Editing a helical minibinder against a Saccharothrix RICIN domain protein

The target, a RICIN domain-containing protein from Saccharothrix, possibly one domain of it: MRRPFLTLAVVGGMMLALVSQSGAAIAQSGERLNADYKIRNYATDQFLDSRGTGEVYTNPYYDSRNQEWELVDPQNGAVKIRNVETGMVLDSRGTGEVYTNPDFGDSRNQLWWIGDEDGRGFKVQNVATGMYLDARDSGEVYTNPDYESNNQRWVFHYLRG

The starting minibinder, 63 residues long: MKLSEEEFRRVRLEIILLRIRLEEEAKESGEEVTEELLREYVRKNGSYSPEMFEEAFERMKRR

Backbone model:
Amino acid sequence: MRRPFLTLAVVGGMMLALVSQSGAAIAQSGERLNADYKIRNYATDQFLDSRGTGEVYTNPYYDSRNQEWELVDPQNGAVKIRNVETGMVLDSRGTGEVYTNPDFGDSRNQLWWIGDEDGRGFKVQNVATGMYLDARDSGEVYTNPDYESNNQRWVFHYLRG
Amino acid sequence: MKLSEEEFRRVRLEIILLRIRLEEEAKESGEEVTEELLREYVRKNGSYSPEMFEEAFERMKRR
């Protein structure tokens, strides 16, 4: 049974030669955030991690989808940070607690600005609270006001996309 | 050129994503990621005009 070339009918978006690309995926990131990352705390050398309960913490490196995150749903330069294993998004509130929750669609508490790179990684700031993702050696993750601290610096390691 | 705060944030996000990608590619090739290499990479691979990228780069520098 031969299937017709249905993708050709997708409004003429057919470009056979391009499908296999390396390196260019981010070029169209204005709409497309199709890469996975590990997110490492610069101070503790541990990786952002989460499980089905919604708990968020850092752990030593494991080859696990629980330590893999994708950036999705860009909105005016902010993104949601979704756990690859659980499908839930990074979330925080004014208390400084950080967890993952189902994506509610319209919550500013689930949106983050990534910026201020300086060789130690990025600052990750919650849009709703204005506070910055932070961690300590225990593996505890929370948000705090802007400090000049390596504990608020996060290195994004590109995995695939 | 002058970007609104929202435009700046959108352009900055793209620069950041492209930087992260370039750094990984550079590890594989052994090439050093300089600011000039990043600007060229962004110009070739980004979705905004060169003028918007340059304004965003200037705003991202020390304040």

The site combined strand residues of the target, including Tyr37, Val79, Trp113, Ile114, Phe122, Phe156 and Tyr158, with loop residues such as Leu33, Asn76, Gly77 and Glu117. The binder's first helix lay across it. Every structure and binding effect described here was computed, and none was measured.

Each step edited the current lead, the best design up to that point, and was compared with it. Edits always refer to the binder.

The first step combined E14N, R21L and E24Y. Glu14 had hydrogen-bonded to the backbone of the target's Gly30, while Arg21 and Glu24 lay against its Tyr158, Arg21 with a hydrogen bond. This variant was predicted to be a weaker binder than the starting design. It docked differently, with Tyr24 on the target's Asn76 and Gly77, and Asn14 and Leu21 making only glancing contacts. Losing the hold on Tyr158 may have mattered, but the edits could not be separated.

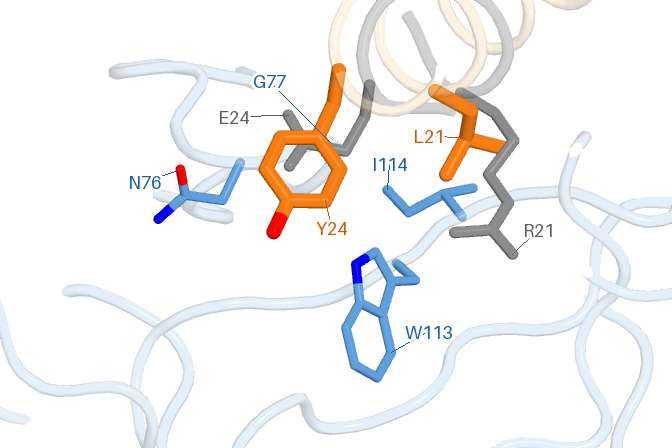
R21L and E24Y near target Asn76, Gly77, Trp113 and Ile114, with the old binder overlaid on the new pose, old side chains gray, new ones orange and target residues blue. In every panel, a dashed line is a polar contact in that particular model; the description keeps to bonds found in a majority of the models.

Next came R10K, at an arginine that touched and hydrogen-bonded to the target's Asn76. If tested, it should come out about level with the current lead, according to the prediction. In a shifted pose, Lys10 kept the contact without the hydrogen bond, suggesting that this bond was dispensable. The edit was not kept.

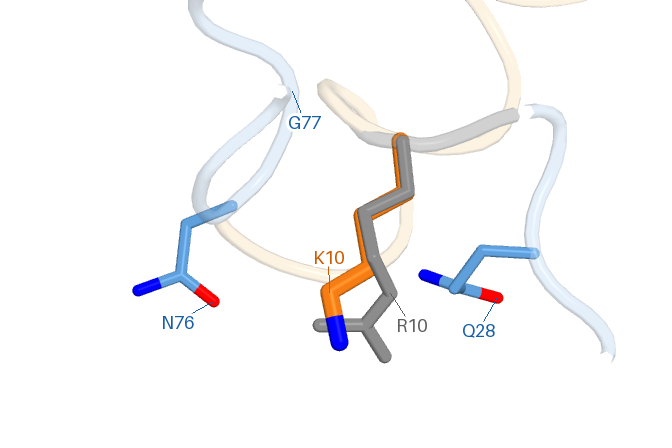
R10K beside target Gln28, Asn76 and Gly77.

L17E, K27M and N45G followed together. Leu17 had rested on the target's Leu33, whereas Lys27 only grazed its His157, and Asn45, in the second helix, its Ala27 and Gln28. After these edits, predicted affinity was far lower, and no reliable docking emerged. A carboxylate among nonpolar side chains was a plausible cause, though this step did not isolate it.

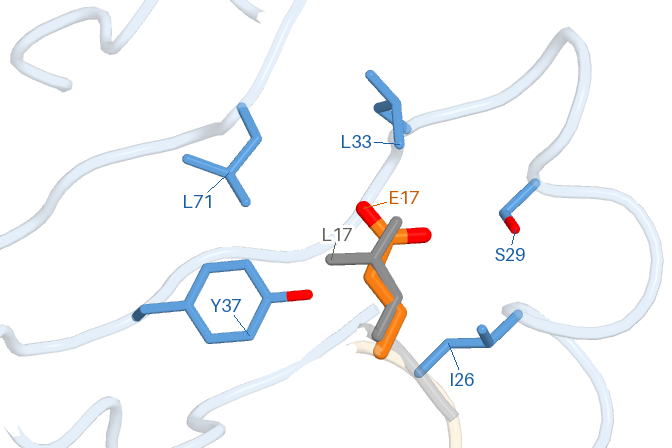
L17E, overlaid on the lead's pose, near target Ile26, Leu33, Tyr37 and Leu71.

The next step made R9E, R19W and I20R. Arg9 had lain against the target's Trp113, Arg19 had formed a salt bridge with its Glu117, and Ile20 had sat among its Tyr37, Phe122 and Phe156. The variant was predicted to bind far worse and could not be placed with confidence. Burying arginine in that aromatic cluster could have been costly, as could reversing the charge beside Trp113.

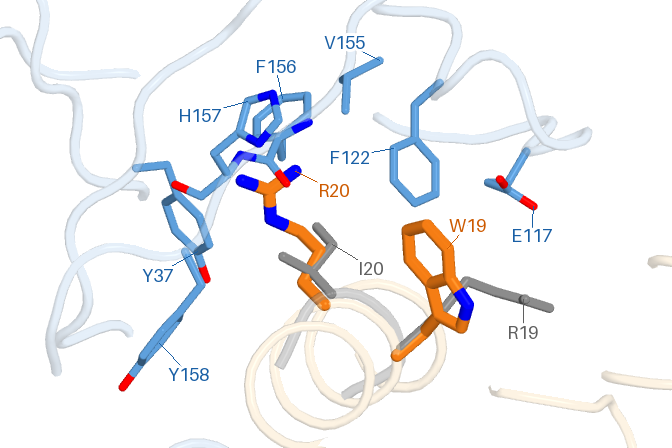
R19W and I20R, overlaid on the lead's pose, near target Tyr37, Glu117, Phe122 and Phe156.

R19W was then tried alone, replacing the arginine paired with the target's Glu117. In the model, it left the binder better at binding, and it became the current lead. In a different pose, Trp19 lay against the target's Phe5, Glu117 and Phe122. The broad indole ring probably buried enough surface to outweigh an exposed salt bridge. This also pointed to R9E, I20R or both as the trouble in the previous step.

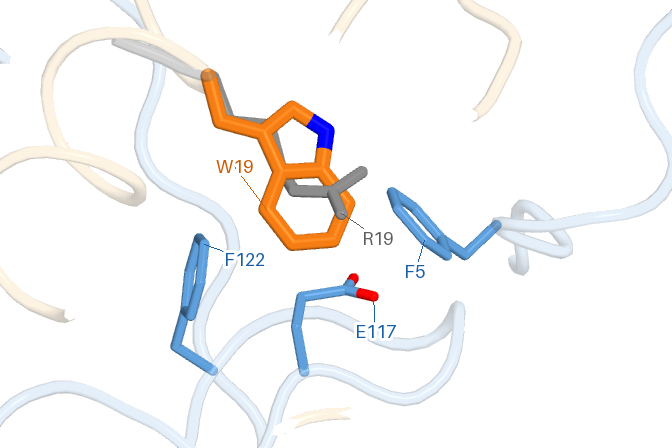
R19W with target Phe5, Glu117 and Phe122, the old binder overlaid on the new pose.

E35F changed a second-helix glutamate that touched the target's Leu6. It was expected to leave the complex about as strong as before. The pose shifted and Phe35 found no lasting partner, so the added ring apparently had nothing to contribute. The lead stood.

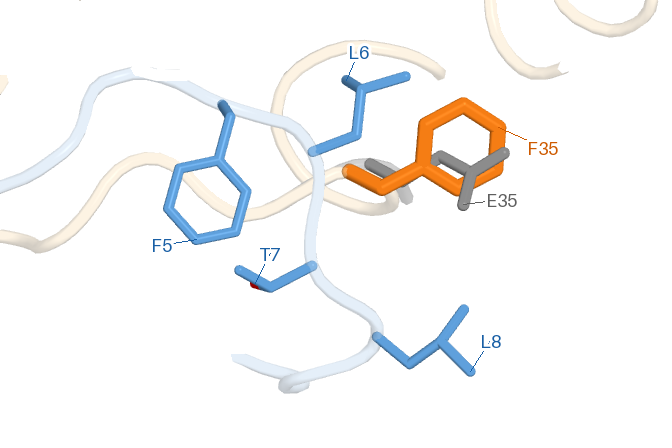
E35F near target Phe5, Leu6, Thr7 and Leu8.

L18P replaced a first-helix leucine resting on the target's Ile26. As a variant of the current lead, it was predicted to be a far weaker binder, with no dependable pose. Proline lacks the backbone NH that helical hydrogen bonding needs, so it probably distorted the helix carrying the interface.

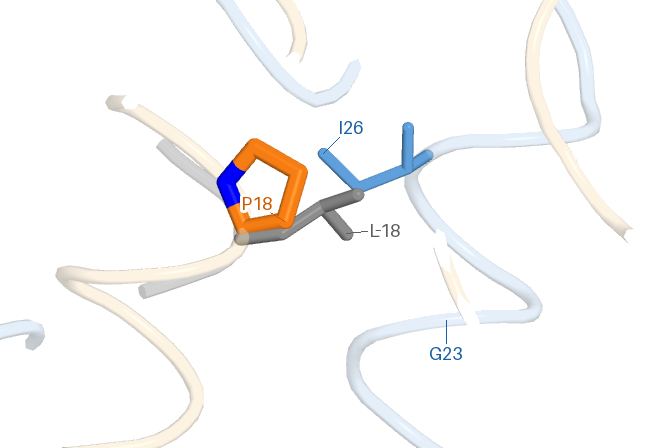
L18P beside target Gly23 and Ile26.

L17R, E23K and E32I came next. Leu17 touched the target's Ile26 and Leu33 in this lead, while Glu23 and Glu32 had no steady partners. The prediction put this trio far behind the current lead, without a credible complex. Suspicion fell on the charge at position 17, the only interface position edited, although the other edits might have affected the fold.

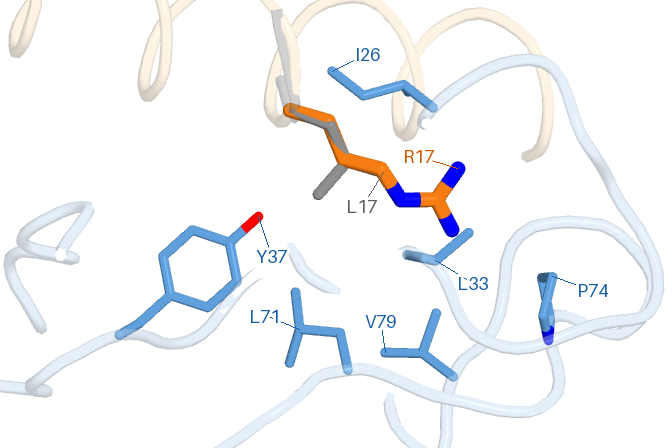
L17R, overlaid on the lead's pose, among target Ile26, Leu33, Tyr37 and Leu71.

L13M altered the leucine seated on the target's Gly77 and Val79. After this edit, computed affinity was far lower, and the docking became uncertain. Methionine is also hydrophobic, but longer and more flexible, so the spot seemed to depend on leucine's branched shape.

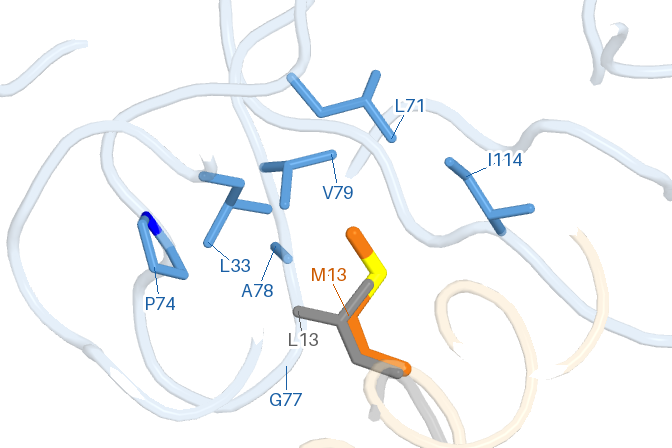
L13M, overlaid on the lead's pose, near target Gly77, Ala78, Val79 and Ile114.

R12E reversed the charge of a residue that only brushed the target's Trp113, Ile114 and Gly115. The variant was predicted to bind far worse. It took a different pose, in which Glu12 made no steady contact. Such light contacts did not explain the loss, though repulsion from the target's nearby Asp116 and Glu117 was one possibility.

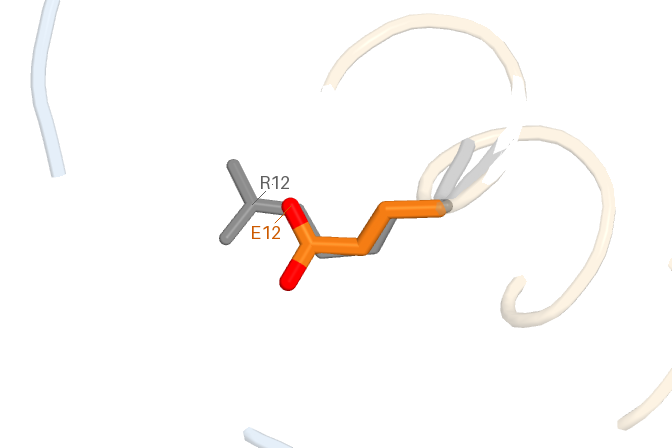
R12E, with the old binder overlaid on the new pose and no target residue close enough to draw.

Y41W enlarged a second-helix residue that grazed the target's Gln21. In the model, the binder appeared no better or worse, and the lead stayed. As the pose shifted, Trp41 met the target's Leu18 and Glu14 reached its Ala27, but Trp19 lost contact with its Phe122. Gains at the edge may have been offset by that loss.

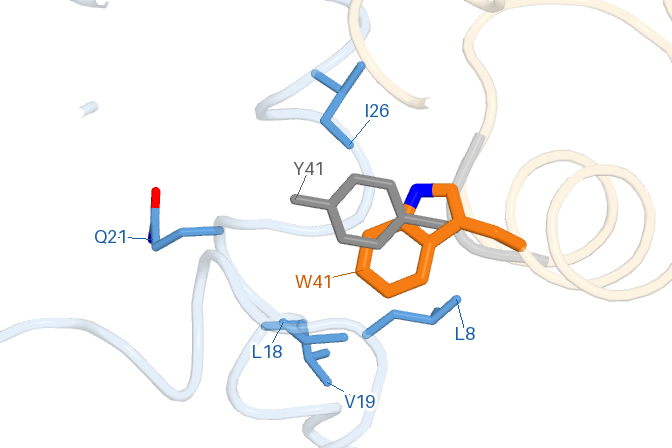
Y41W near target Leu8, Leu18, Val19, Gln21 and Ile26.

E24V replaced the glutamate lying against the target's Tyr158. It was expected to weaken the complex greatly, and no trustworthy pose was found. Valine is short and a poor helix former, so it may have lost the reach to Tyr158 while unsettling the helix.

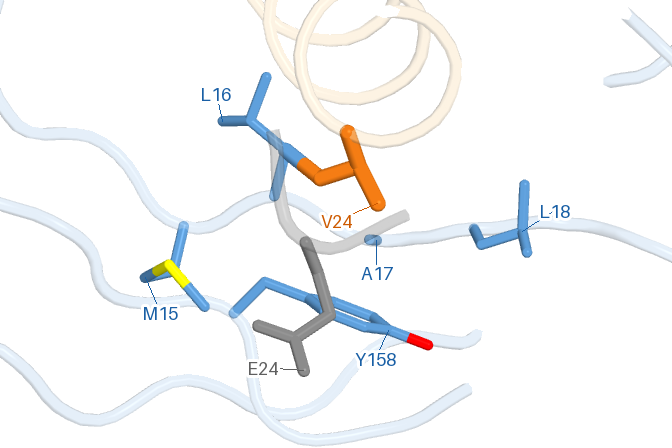
E24V near target Met15, Leu16, Leu18 and Tyr158.

L17E was then made by itself, at the leucine touching the target's Ile26 and Leu33. It was predicted to be a far weaker binder than the current lead, and its placement was unresolved. One charge here was therefore enough, probably because a carboxylate gave up its water and gained no partner among these nonpolar side chains.

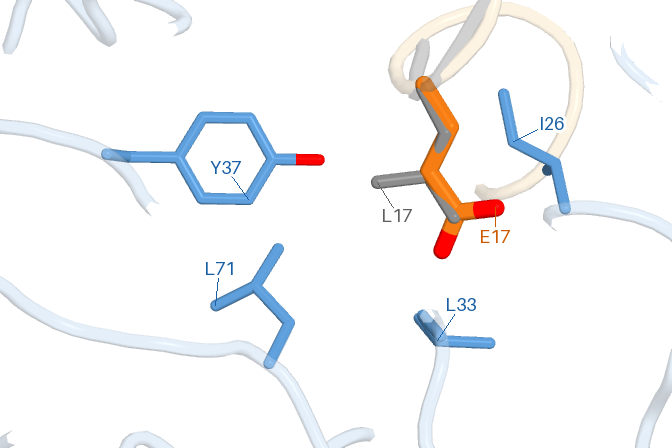
L17E, overlaid on the lead's pose, with target Ile26, Leu33, Tyr37 and Leu71.

I16V trimmed one methyl group from a residue sitting on the target's Ile114 and Phe122. The prediction put it ahead, making it the current lead, with R19W retained. Val16 touched the same partners in a different pose. The smaller side chain may have let the helix settle more comfortably, though the contacts alone did not show why.

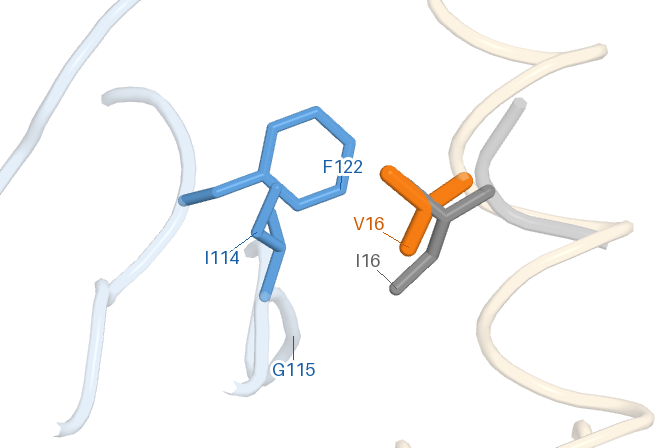
I16V against target Ile114, Gly115 and Phe122.

E6A, E14D and I20D were made together. Glu6 grazed the target's Asn76, Glu14 had no steady partner, and Ile20 nestled among the target's Tyr37, Phe122, Phe156 and Tyr158. Afterwards, predicted affinity was far lower, with no reliable binding mode. Aspartate among the aromatic rings was the likeliest cause, though it was not tested alone.

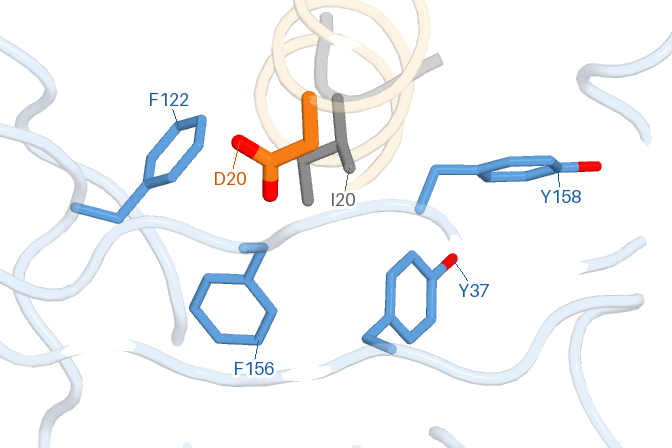
I20D, overlaid on the lead's pose, among target Tyr37, Phe122, Phe156 and Tyr158.

Another step joined L17F, E24I and R63Q. Leu17 had touched the target's Leu33 and Glu24 its Tyr158, while the terminal Arg63 brushed its Asp116. The variant was predicted to bind far worse and had no convincing pose. Phenylalanine may have crowded its site, and isoleucine resembled the valine that fared badly at position 24, but neither could be singled out.

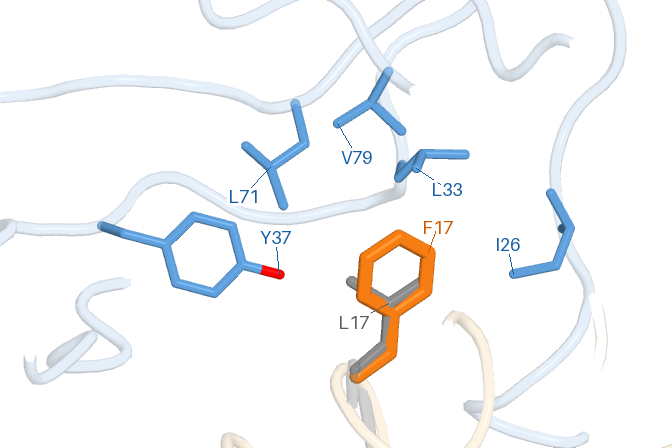
L17F, overlaid on the lead's pose, near target Ile26, Leu33, Tyr37, Leu71 and Val79.

L17V shortened the leucine on the target's Leu33. In the model, binding appeared about the same, and the edit was not kept. In a shifted pose, Val17 lightly touched the target's Ile26, Leu33, Tyr37 and Leu71. This position seemed to accept a smaller side chain that stayed aliphatic.

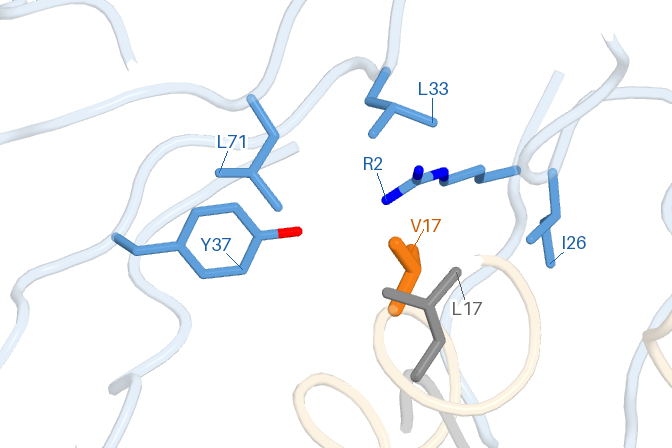
L17V near target Ile26, Leu33, Tyr37 and Leu71.

I20L came with V33I and N45Y. Ile20 filled the target's aromatic cluster, whereas the binder's Val33 and Asn45 had no lasting target contacts. These edits were expected to weaken the complex greatly, and the binder could not be docked with confidence. Leucine's different branching may have fitted poorly, or the other edits may have disturbed the fold.

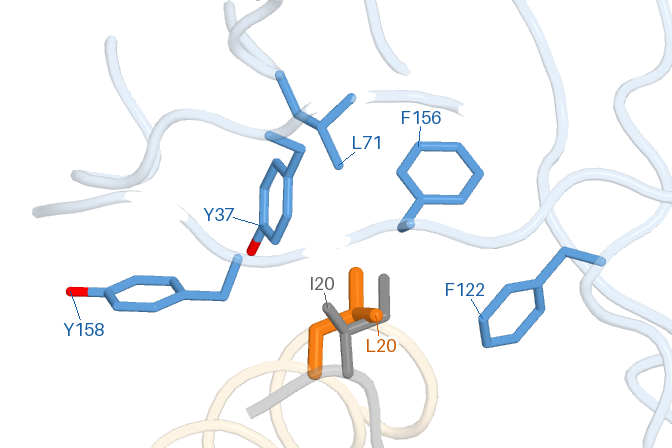
I20L among target Tyr37, Leu71, Phe122, Phe156 and Tyr158.

E6Q, R10K and E25K were then combined. Glu6 grazed the target's Asn76, Arg10 hydrogen-bonded to it, and Glu25 had no steady partner. The variant was predicted to be a stronger binder and became the current lead. With the pose shifted, Gln6 lay against Asn76 and hydrogen-bonded to it, Lys10 kept only the contact, and Lys25 remained unpartnered. Glutamine's amide can both donate and accept hydrogen bonds, which may have suited asparagine, but the gain belonged to the set, since R10K had been neutral in the starting design and the others were never isolated.

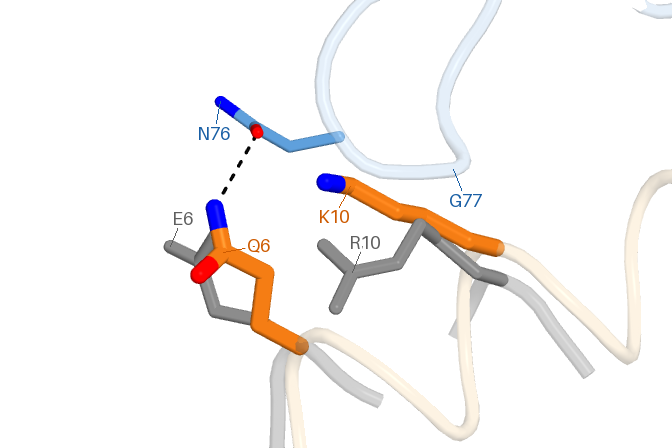
E6Q and R10K beside target Asn76 and Gly77.

That design was the best overall, carrying E6Q, R10K, I16V, R19W and E25K. It was predicted to bind far better than the start, with a confidently modelled interface.

The final sequence: MKLSEQEFRKVRLEIVLLWIRLEEKAKESGEEVTEELLREYVRKNGSYSPEMFEEAFERMKRR

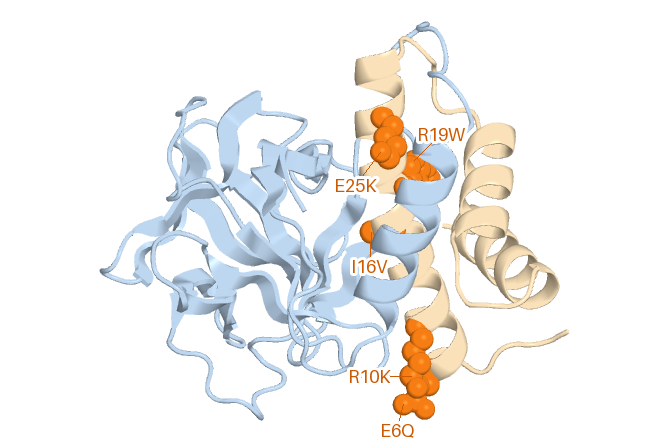
The whole final complex, with the target pale blue, the binder pale orange and side chains that differ from the start as orange spheres.

For this target, the predictions favored an unbroken first helix with a closely fitted nonpolar face. They preferred leucine at 13 on the target's Gly77 and Val79, valine at 16 on its Ile114 and Phe122, leucine or valine at 17 near its Leu33, and tryptophan at 19 over its Glu117 and Phe122. Isoleucine stayed at 20 among the target's Tyr37, Phe122 and Phe156, though its replacements were only tried alongside other edits.

Long polar side chains bordered that face: Gln6 and Lys10 at the target's Asn76, Arg9 at its Trp113, and Arg21 and Glu24 at its Tyr158. The binder's Arg63 formed a salt bridge with the target's Asp116, although it also lay near the like-charged Arg153.

The predictions argued against charge at 17 and probably 20, glutamate at 12, methionine at 13, proline at 18 and valine at 24. Larger aromatic residues at 35 and 41 on the second helix brought no predicted gain.